Biochemist: A tryptophan sits on a loop of this target, a putative 3-methyladenine DNA glycosylase from Pseudobdellovibrionaceae, and a nanobody is modelled against it.

The target sequence is MGRVLPMSFYRRRTVQVAQELLGHVLIHELRPGHCVAGRIVETEAYLGNEDPACHSYNNRRTERTEVMYRAGGFSYVYFIYGMYFCFNVVTEKKDKAEAVLIRALEPLEGIDKMKKLRRTQNEKILCAGPGRLCQALGIDRGLNGLPLHQPPLWIEEGIAAPQIVAGERIGIAQPEARSWPLRFCLKDSPYVSRRVWGPA

The starting nanobody is QVQLVEYGGGSVQAGGYLRLSCVASGSTSSIDIMGWYRQAPGKERELVASIFIAGATYYADSVKGRFTISRDNAKNTVYLQMNSLKPEDTAVYYCAAGDGSSISPDYWGQGTQVTVSS

The two are predicted to dock like this:
Amino acid sequence: MGRVLPMSFYRRRTVQVAQELLGHVLIHELRPGHCVAGRIVETEAYLGNEDPACHSYNNRRTERTEVMYRAGGFSYVYFIYGMYFCFNVVTEKKDKAEAVLIRALEPLEGIDKMKKLRRTQNEKILCAGPGRLCQALGIDRGLNGLPLHQPPLWIEEGIAAPQIVAGERIGIAQPEARSWPLRFCLKDSPYVSRRVWGPA
Amino acid sequence: QVQLVEYGGGSVQAGGYLRLSCVASGSTSSIDIMGWYRQAPGKERELVASIFIAGATYYADSVKGRFTISRDNAKNTVYLQMNSLKPEDTAVYYCAAGDGSSISPDYWGQGTQVTVSS
């Protein structure tokens, strides 16, 4: 178990946070002494006003996106109609509405609970996708807008200086959103939702 | 502002190799990501490879296993080692850079021609 990531970790450039979250451990304390946890293996950066794929594109500010305008370090959890919850980490300084989507985890703690919640015995798919990981960790709307340095939902240091590969963000309809590859994965992790083939 | 200058373009036979370099000058402390785009005649410009200051790398499917991107942060230089070149790799290659605040490059080089003969 490593050090809990301070709020200042998230108050940096979103692309940097997206990469540096990889290898760290997301923890949800379901109740005292009962945790589910996974290592972050896949993230995506959403760059706010300039990013057509981001909820805050063109400075969109609604009740739903209001949490994105806080200083970095808060959860942003929302439901995609007819699908599933997504868990994001708010980044940057106050009023710069950017976030990192957590797309996949390697299950580490509370795996039997995750298997029950996901109704599968296959550990590789427990947390391999944004909806899957939220279901496995019991993350829903009640965990929106929480500071990520304290219970019940926080991130601890994990693997130091991991090797990272980049790829295109998944499910993006806008062609211009493919200019920089803003999806990041731990190299060679079997727990990612979609593989990024590494160099040579 | 940032200026990008490419070096190392030229002509080679299929199966050959070239190494491109791109030197950044000016206000370079803000650069987070550098990469290489290419544009063949009649085609749209496409991202070939990129590298982030934290070390993440990206390769287009068409060049994976053949091309390697690297950077020397002390020299503000990014390299593209191009092995096993094919005629389909013929294009103008552009260096690009950004500070990570936008989904698109902020700065572009003038481009260097790479020609691969069959």

What surrounds that tryptophan?

Structural biologist: Numbering sequentially along each chain, it is target W180, contacted by binder I33, Y37, S50 and P105. CDR2 lies against target Q19 and the strand containing A166. All structures and effects on binding here are computational predictions, not measurements.

Biochemist: The first mutant combines S29→F and D99→T. S29 has no stable contact, while D99 hydrogen-bonds through backbone to target R13.

Structural biologist: The modelled interface improves, and this becomes the reference. F29 finds no steady partner and T99 only grazes R13, but binder D32 gains a salt bridge to it. That pairing may explain the gain, though neither replacement is tested alone.

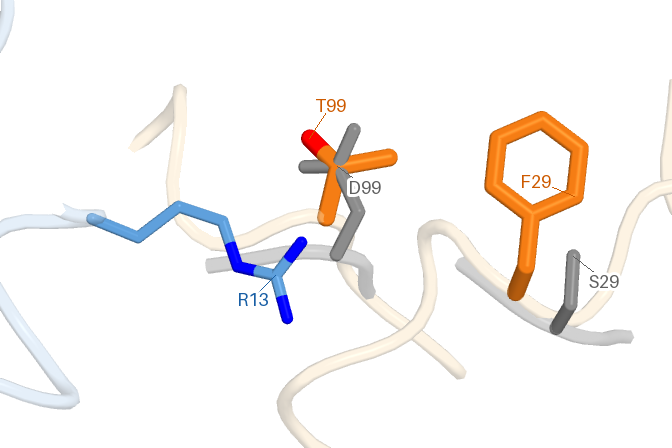
D99→T and S29→F with target R13, showing old side chains in gray, new ones in orange and target residues in blue. These views use one predicted model apiece and draw its polar contacts as dashes; the description keeps to bonds found in a majority of the models.

Biochemist: What about A56→S in CDR2? The alanine nestles against target Q19, I164 and F184.

Structural biologist: That is expected to hurt badly, so the reference stays. No reliable pose emerges. This largely hydrophobic niche probably accommodates a methyl group better than a hydroxyl that needs a partner.

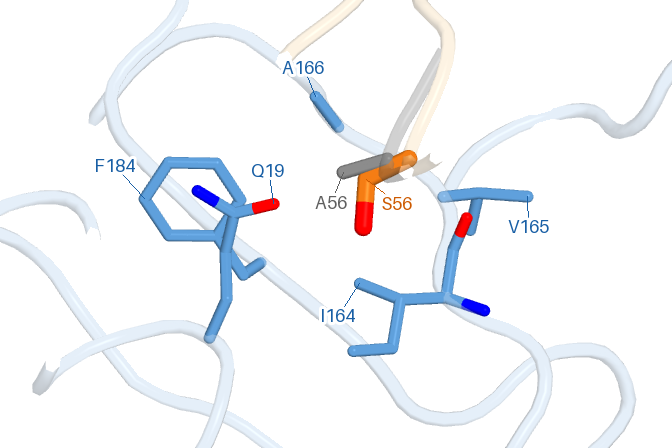
A56→S laid onto the reference pose, near target Q19, I164 and F184.

Biochemist: G100→V changes a CDR3 glycine that brushes target V15 and L47.

Structural biologist: The modelled interface deteriorates sharply, with no dependable placement of the nanobody. The loop may need glycine's flexibility or small size, and we keep it.

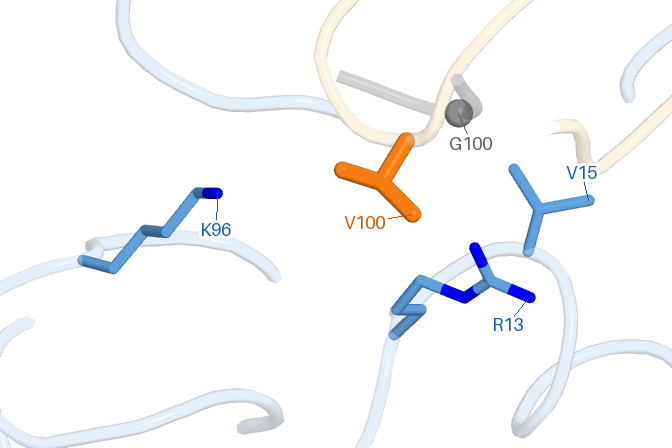
G100→V with target R13, V15 and K96.

Biochemist: And S102→Q? The serine lightly touches target L47 and W180.

Structural biologist: Predicted binding is essentially unchanged, and the reference stands. Glutamine makes the same glancing contacts, suggesting this position has room to spare. Elsewhere, small gains and losses appear to cancel.

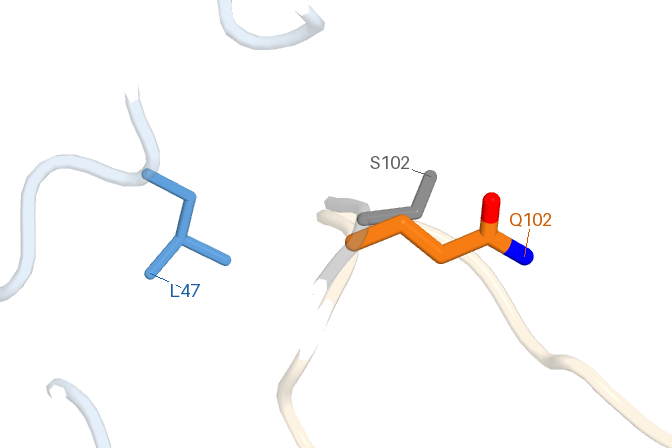
S102→Q beside target L47.

Biochemist: Next come T57→I and S104→T. T57 pairs backbone to backbone with target A166, and S104 has a backbone hydrogen bond to target W180.

Structural biologist: Together they are expected to help, and both enter the reference. I57 keeps the A166 bond and adds a backbone bond with target I164. T104 exchanges the W180 bond for packing against target S179. Either closer strand pairing or the added methyl at 104 could be responsible.

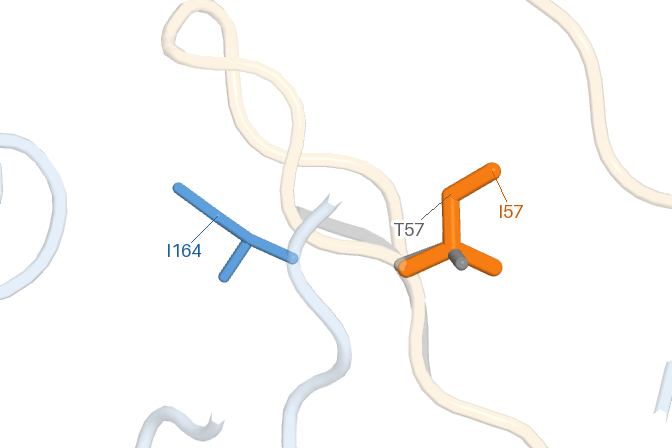
T57→I beside target I164.

Biochemist: P105→A replaces a proline resting on target W180. How does that fare?

Structural biologist: The modelled interface deteriorates severely, so proline stays. The mutant has no convincing pose. Proline likely both packs against the indole ring and holds CDR3 in shape, and alanine does less of each.

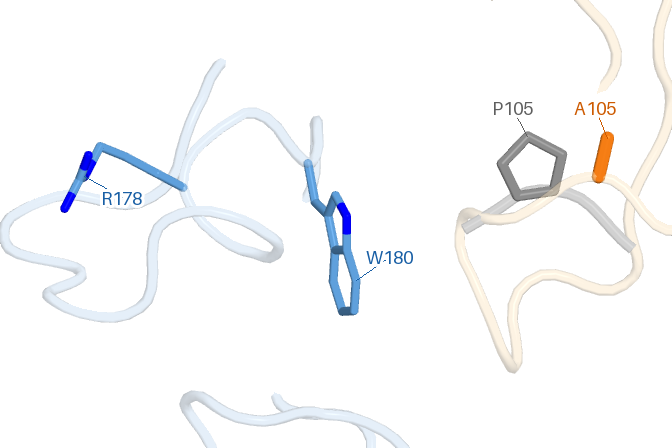
P105→A with target R178 and W180.

Biochemist: What of S102→R with P105→K, changing both the light contact with target L47 and the proline on W180?

Structural biologist: The pair is expected to hurt greatly and is dropped. The prediction settles on no clear arrangement. Losing proline could suffice, given the alanine result, so arginine's own effect remains unknown.

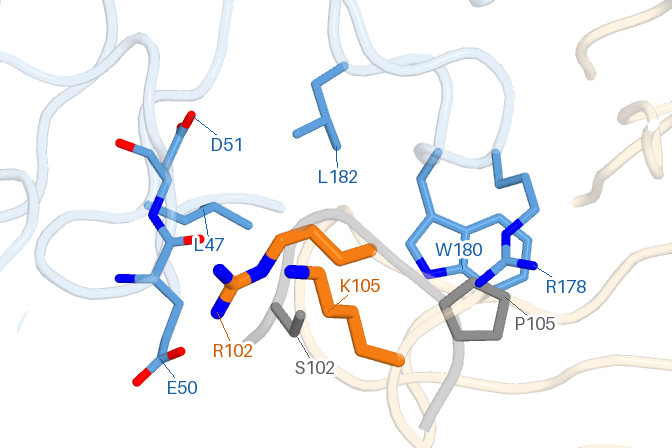
S102→R and P105→K laid onto the reference pose, near target L47, D51, R178 and W180.

Biochemist: Now F52→L and I103→A. F52 covers target V15, Q19, A166, P181 and F184. I103 packs against target L47, D51, S179 and L182, and its backbone pairs with W180.

Structural biologist: There is a steep deterioration in the modelled interface, and the reference holds. No trustworthy pose remains. Both replacements shrink well-packed hydrophobic side chains, plausibly leaving gaps, but their effects cannot be separated.

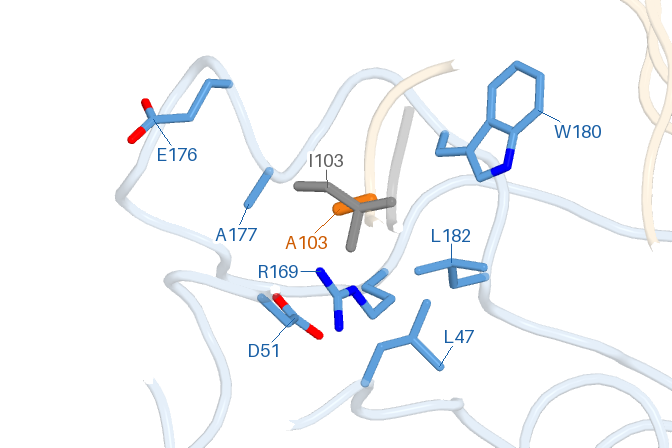
I103→A with target L47, D51, W180 and L182.

Biochemist: Another mutant has I33→L and Y58→S. I33 contacts target W180, while Y58 lies across target A166, G167 and P181.

Structural biologist: Expect that to hurt considerably; neither is retained. The nanobody cannot be placed with confidence. Serine gives up a broad aromatic surface, and leucine branches differently beside the tryptophan, so either could matter.

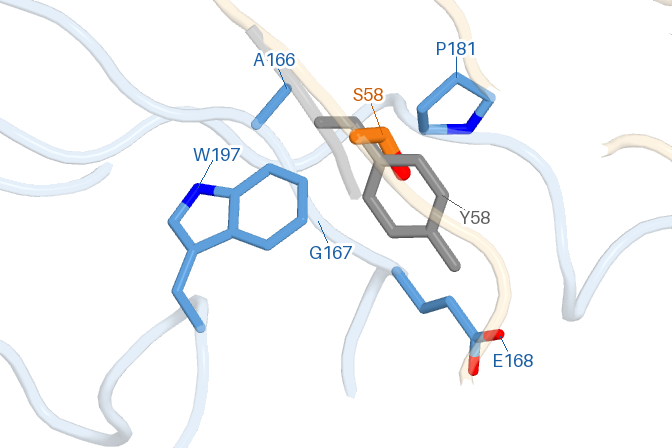
Y58→S with target A166, G167 and P181.

Biochemist: What happens with A54→P, where the alanine leans on target Q19?

Structural biologist: Here the modelled interface improves, giving a new reference. Proline still packs on Q19, and binder I53 gains a backbone hydrogen bond to it. Binder I103 also reaches target E176, although binder R45 approaches the like-charged target R178. Proline may stiffen the CDR2 turn in a suitable shape.

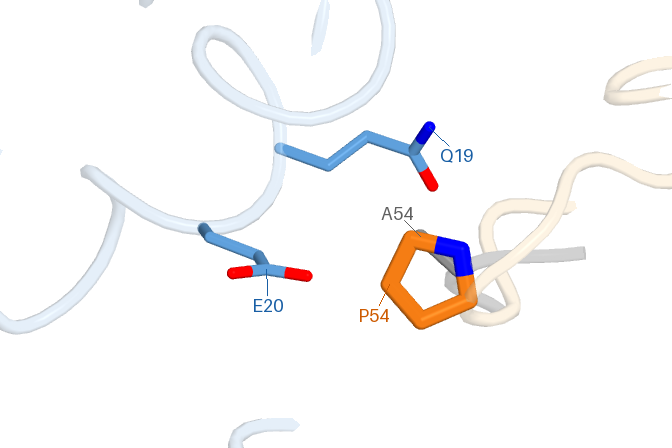
A54→P with target Q19 and E20.

Biochemist: Consider A56→G with I57→T. A56 now has a backbone bond to target Q19 besides its packing, and I57 pairs with target A166.

Structural biologist: The modelled interface holds about level, so the reference is unchanged. G56 keeps the bond but loses the packing, while T57 pairs with both I164 and A166. Binder W108 also loses contact with target R178. The I164 bond evidently does not require isoleucine, and position 56 seems to tolerate shrinking better than an added hydroxyl.

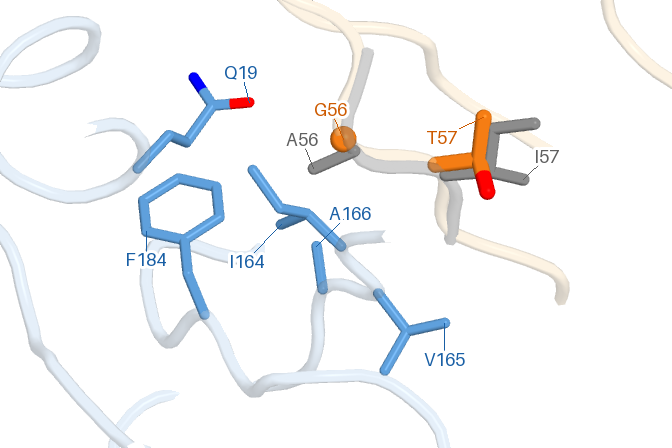
A56→G and I57→T with target Q19, I164, A166 and F184.

Biochemist: And I57→T alongside I33→T, altering the A166 partner and the isoleucine on target W180?

Structural biologist: That combination is expected to hurt substantially and is set aside. The pose shifts. T57 still bonds to A166, but T33 has no lasting contact, and binder Y37 loses target R178 and W180. Since the previous mutant tolerates T57, the smaller, more polar residue at 33 is the likelier cause.

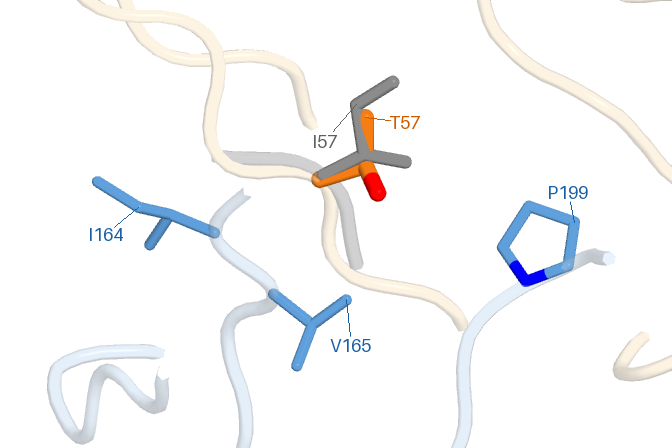
I57→T with target I164, V165 and P199.

Biochemist: How about I53→L and G100→W? I53 bonds through backbone to target Q19, and G100 skims target V15 and L47.

Structural biologist: The modelled interface deteriorates heavily, and we keep the reference. There is no credible pose. As with valine, bulk at 100 may crowd or distort the loop, though L53 could contribute.

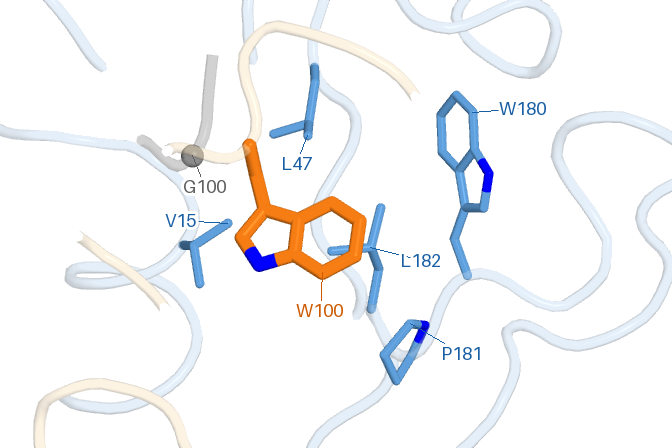
G100→W with target V15, L47 and W180.

Biochemist: Take I33→K with T104→L. I33 sits on target W180, and T104 now packs against target E176, R178 and S179.

Structural biologist: These are expected to hurt a great deal, and neither is carried forward. Both new residues lack steady contacts, and binder Y37 again leaves R178 and W180, although I103 gains some packing. Lysine may suit the indole's surroundings poorly, or leucine may be too large for threonine's place.

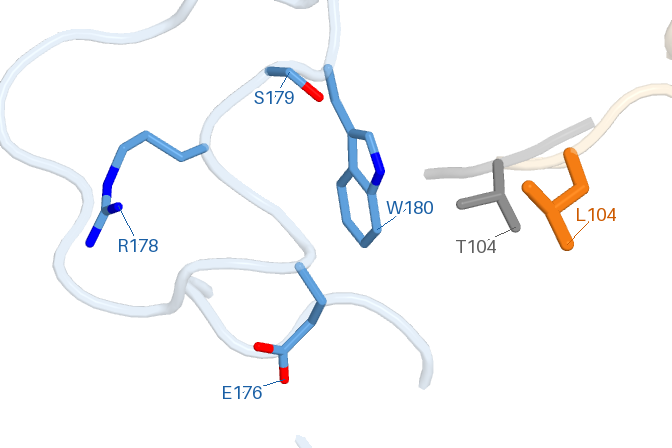
T104→L with target E176, R178, S179 and W180.

Biochemist: What does G98→M do? That glycine only just reaches target W180.

Structural biologist: The modelled interface deteriorates markedly, so glycine remains. Methionine does pack on target L47 and W180, and binder S101 gains a hydrogen bond to target K96. However, binder Y37 loses its hydrogen bond and packing with target R178. The added bulk probably disturbs the surrounding fit, so extra contacts need not mean a better design.

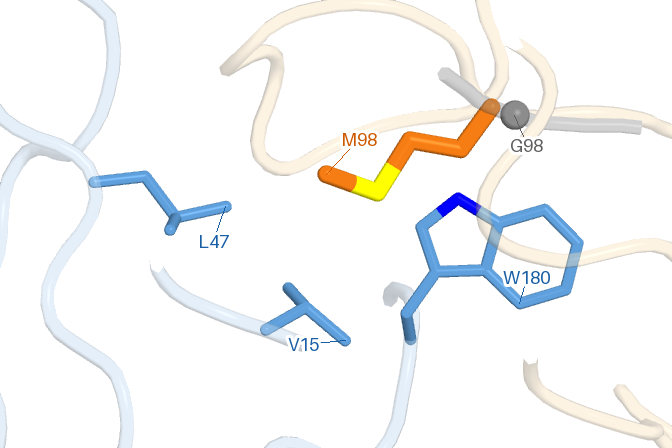
G98→M with target V15, L47 and W180.

Biochemist: Which design comes out best overall?

Structural biologist: The one carrying S29→F, A54→P, T57→I, D99→T and S104→T. Its modelled interface is confidently placed and greatly improved over the start.

Its sequence is QVQLVEYGGGSVQAGGYLRLSCVASGSTFSIDIMGWYRQAPGKERELVASIFIPGAIYYADSVKGRFTISRDNAKNTVYLQMNSLKPEDTAVYYCAAGTGSSITPDYWGQGTQVTVSS

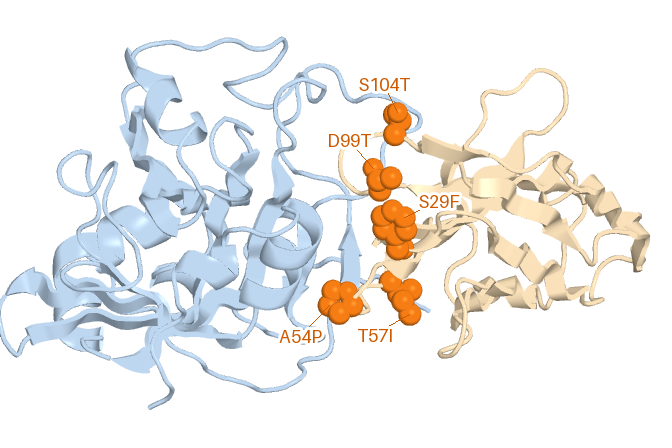
The final complex, with the target pale blue, the binder pale orange and side chains differing from the start as orange spheres.

Biochemist: So what does this target want from a binder?

Structural biologist: The predictions favor surrounding target W180 with binder I33, Y37 and P105, with Y37 also holding target R178. They favor aromatics at binder 52 and 58 around target P181, isoleucine at 103 and threonine at 104, although those preferences rest on paired replacements. CDR2 does best with proline at 54, a tiny side chain without a hydroxyl at 56, and backbone pairing from 57 to target A166. Binder D32 supplies the counter-charge for target R13. They argue against bulk at glycines 98 and 100, polar residues at 33, and giving up proline 105.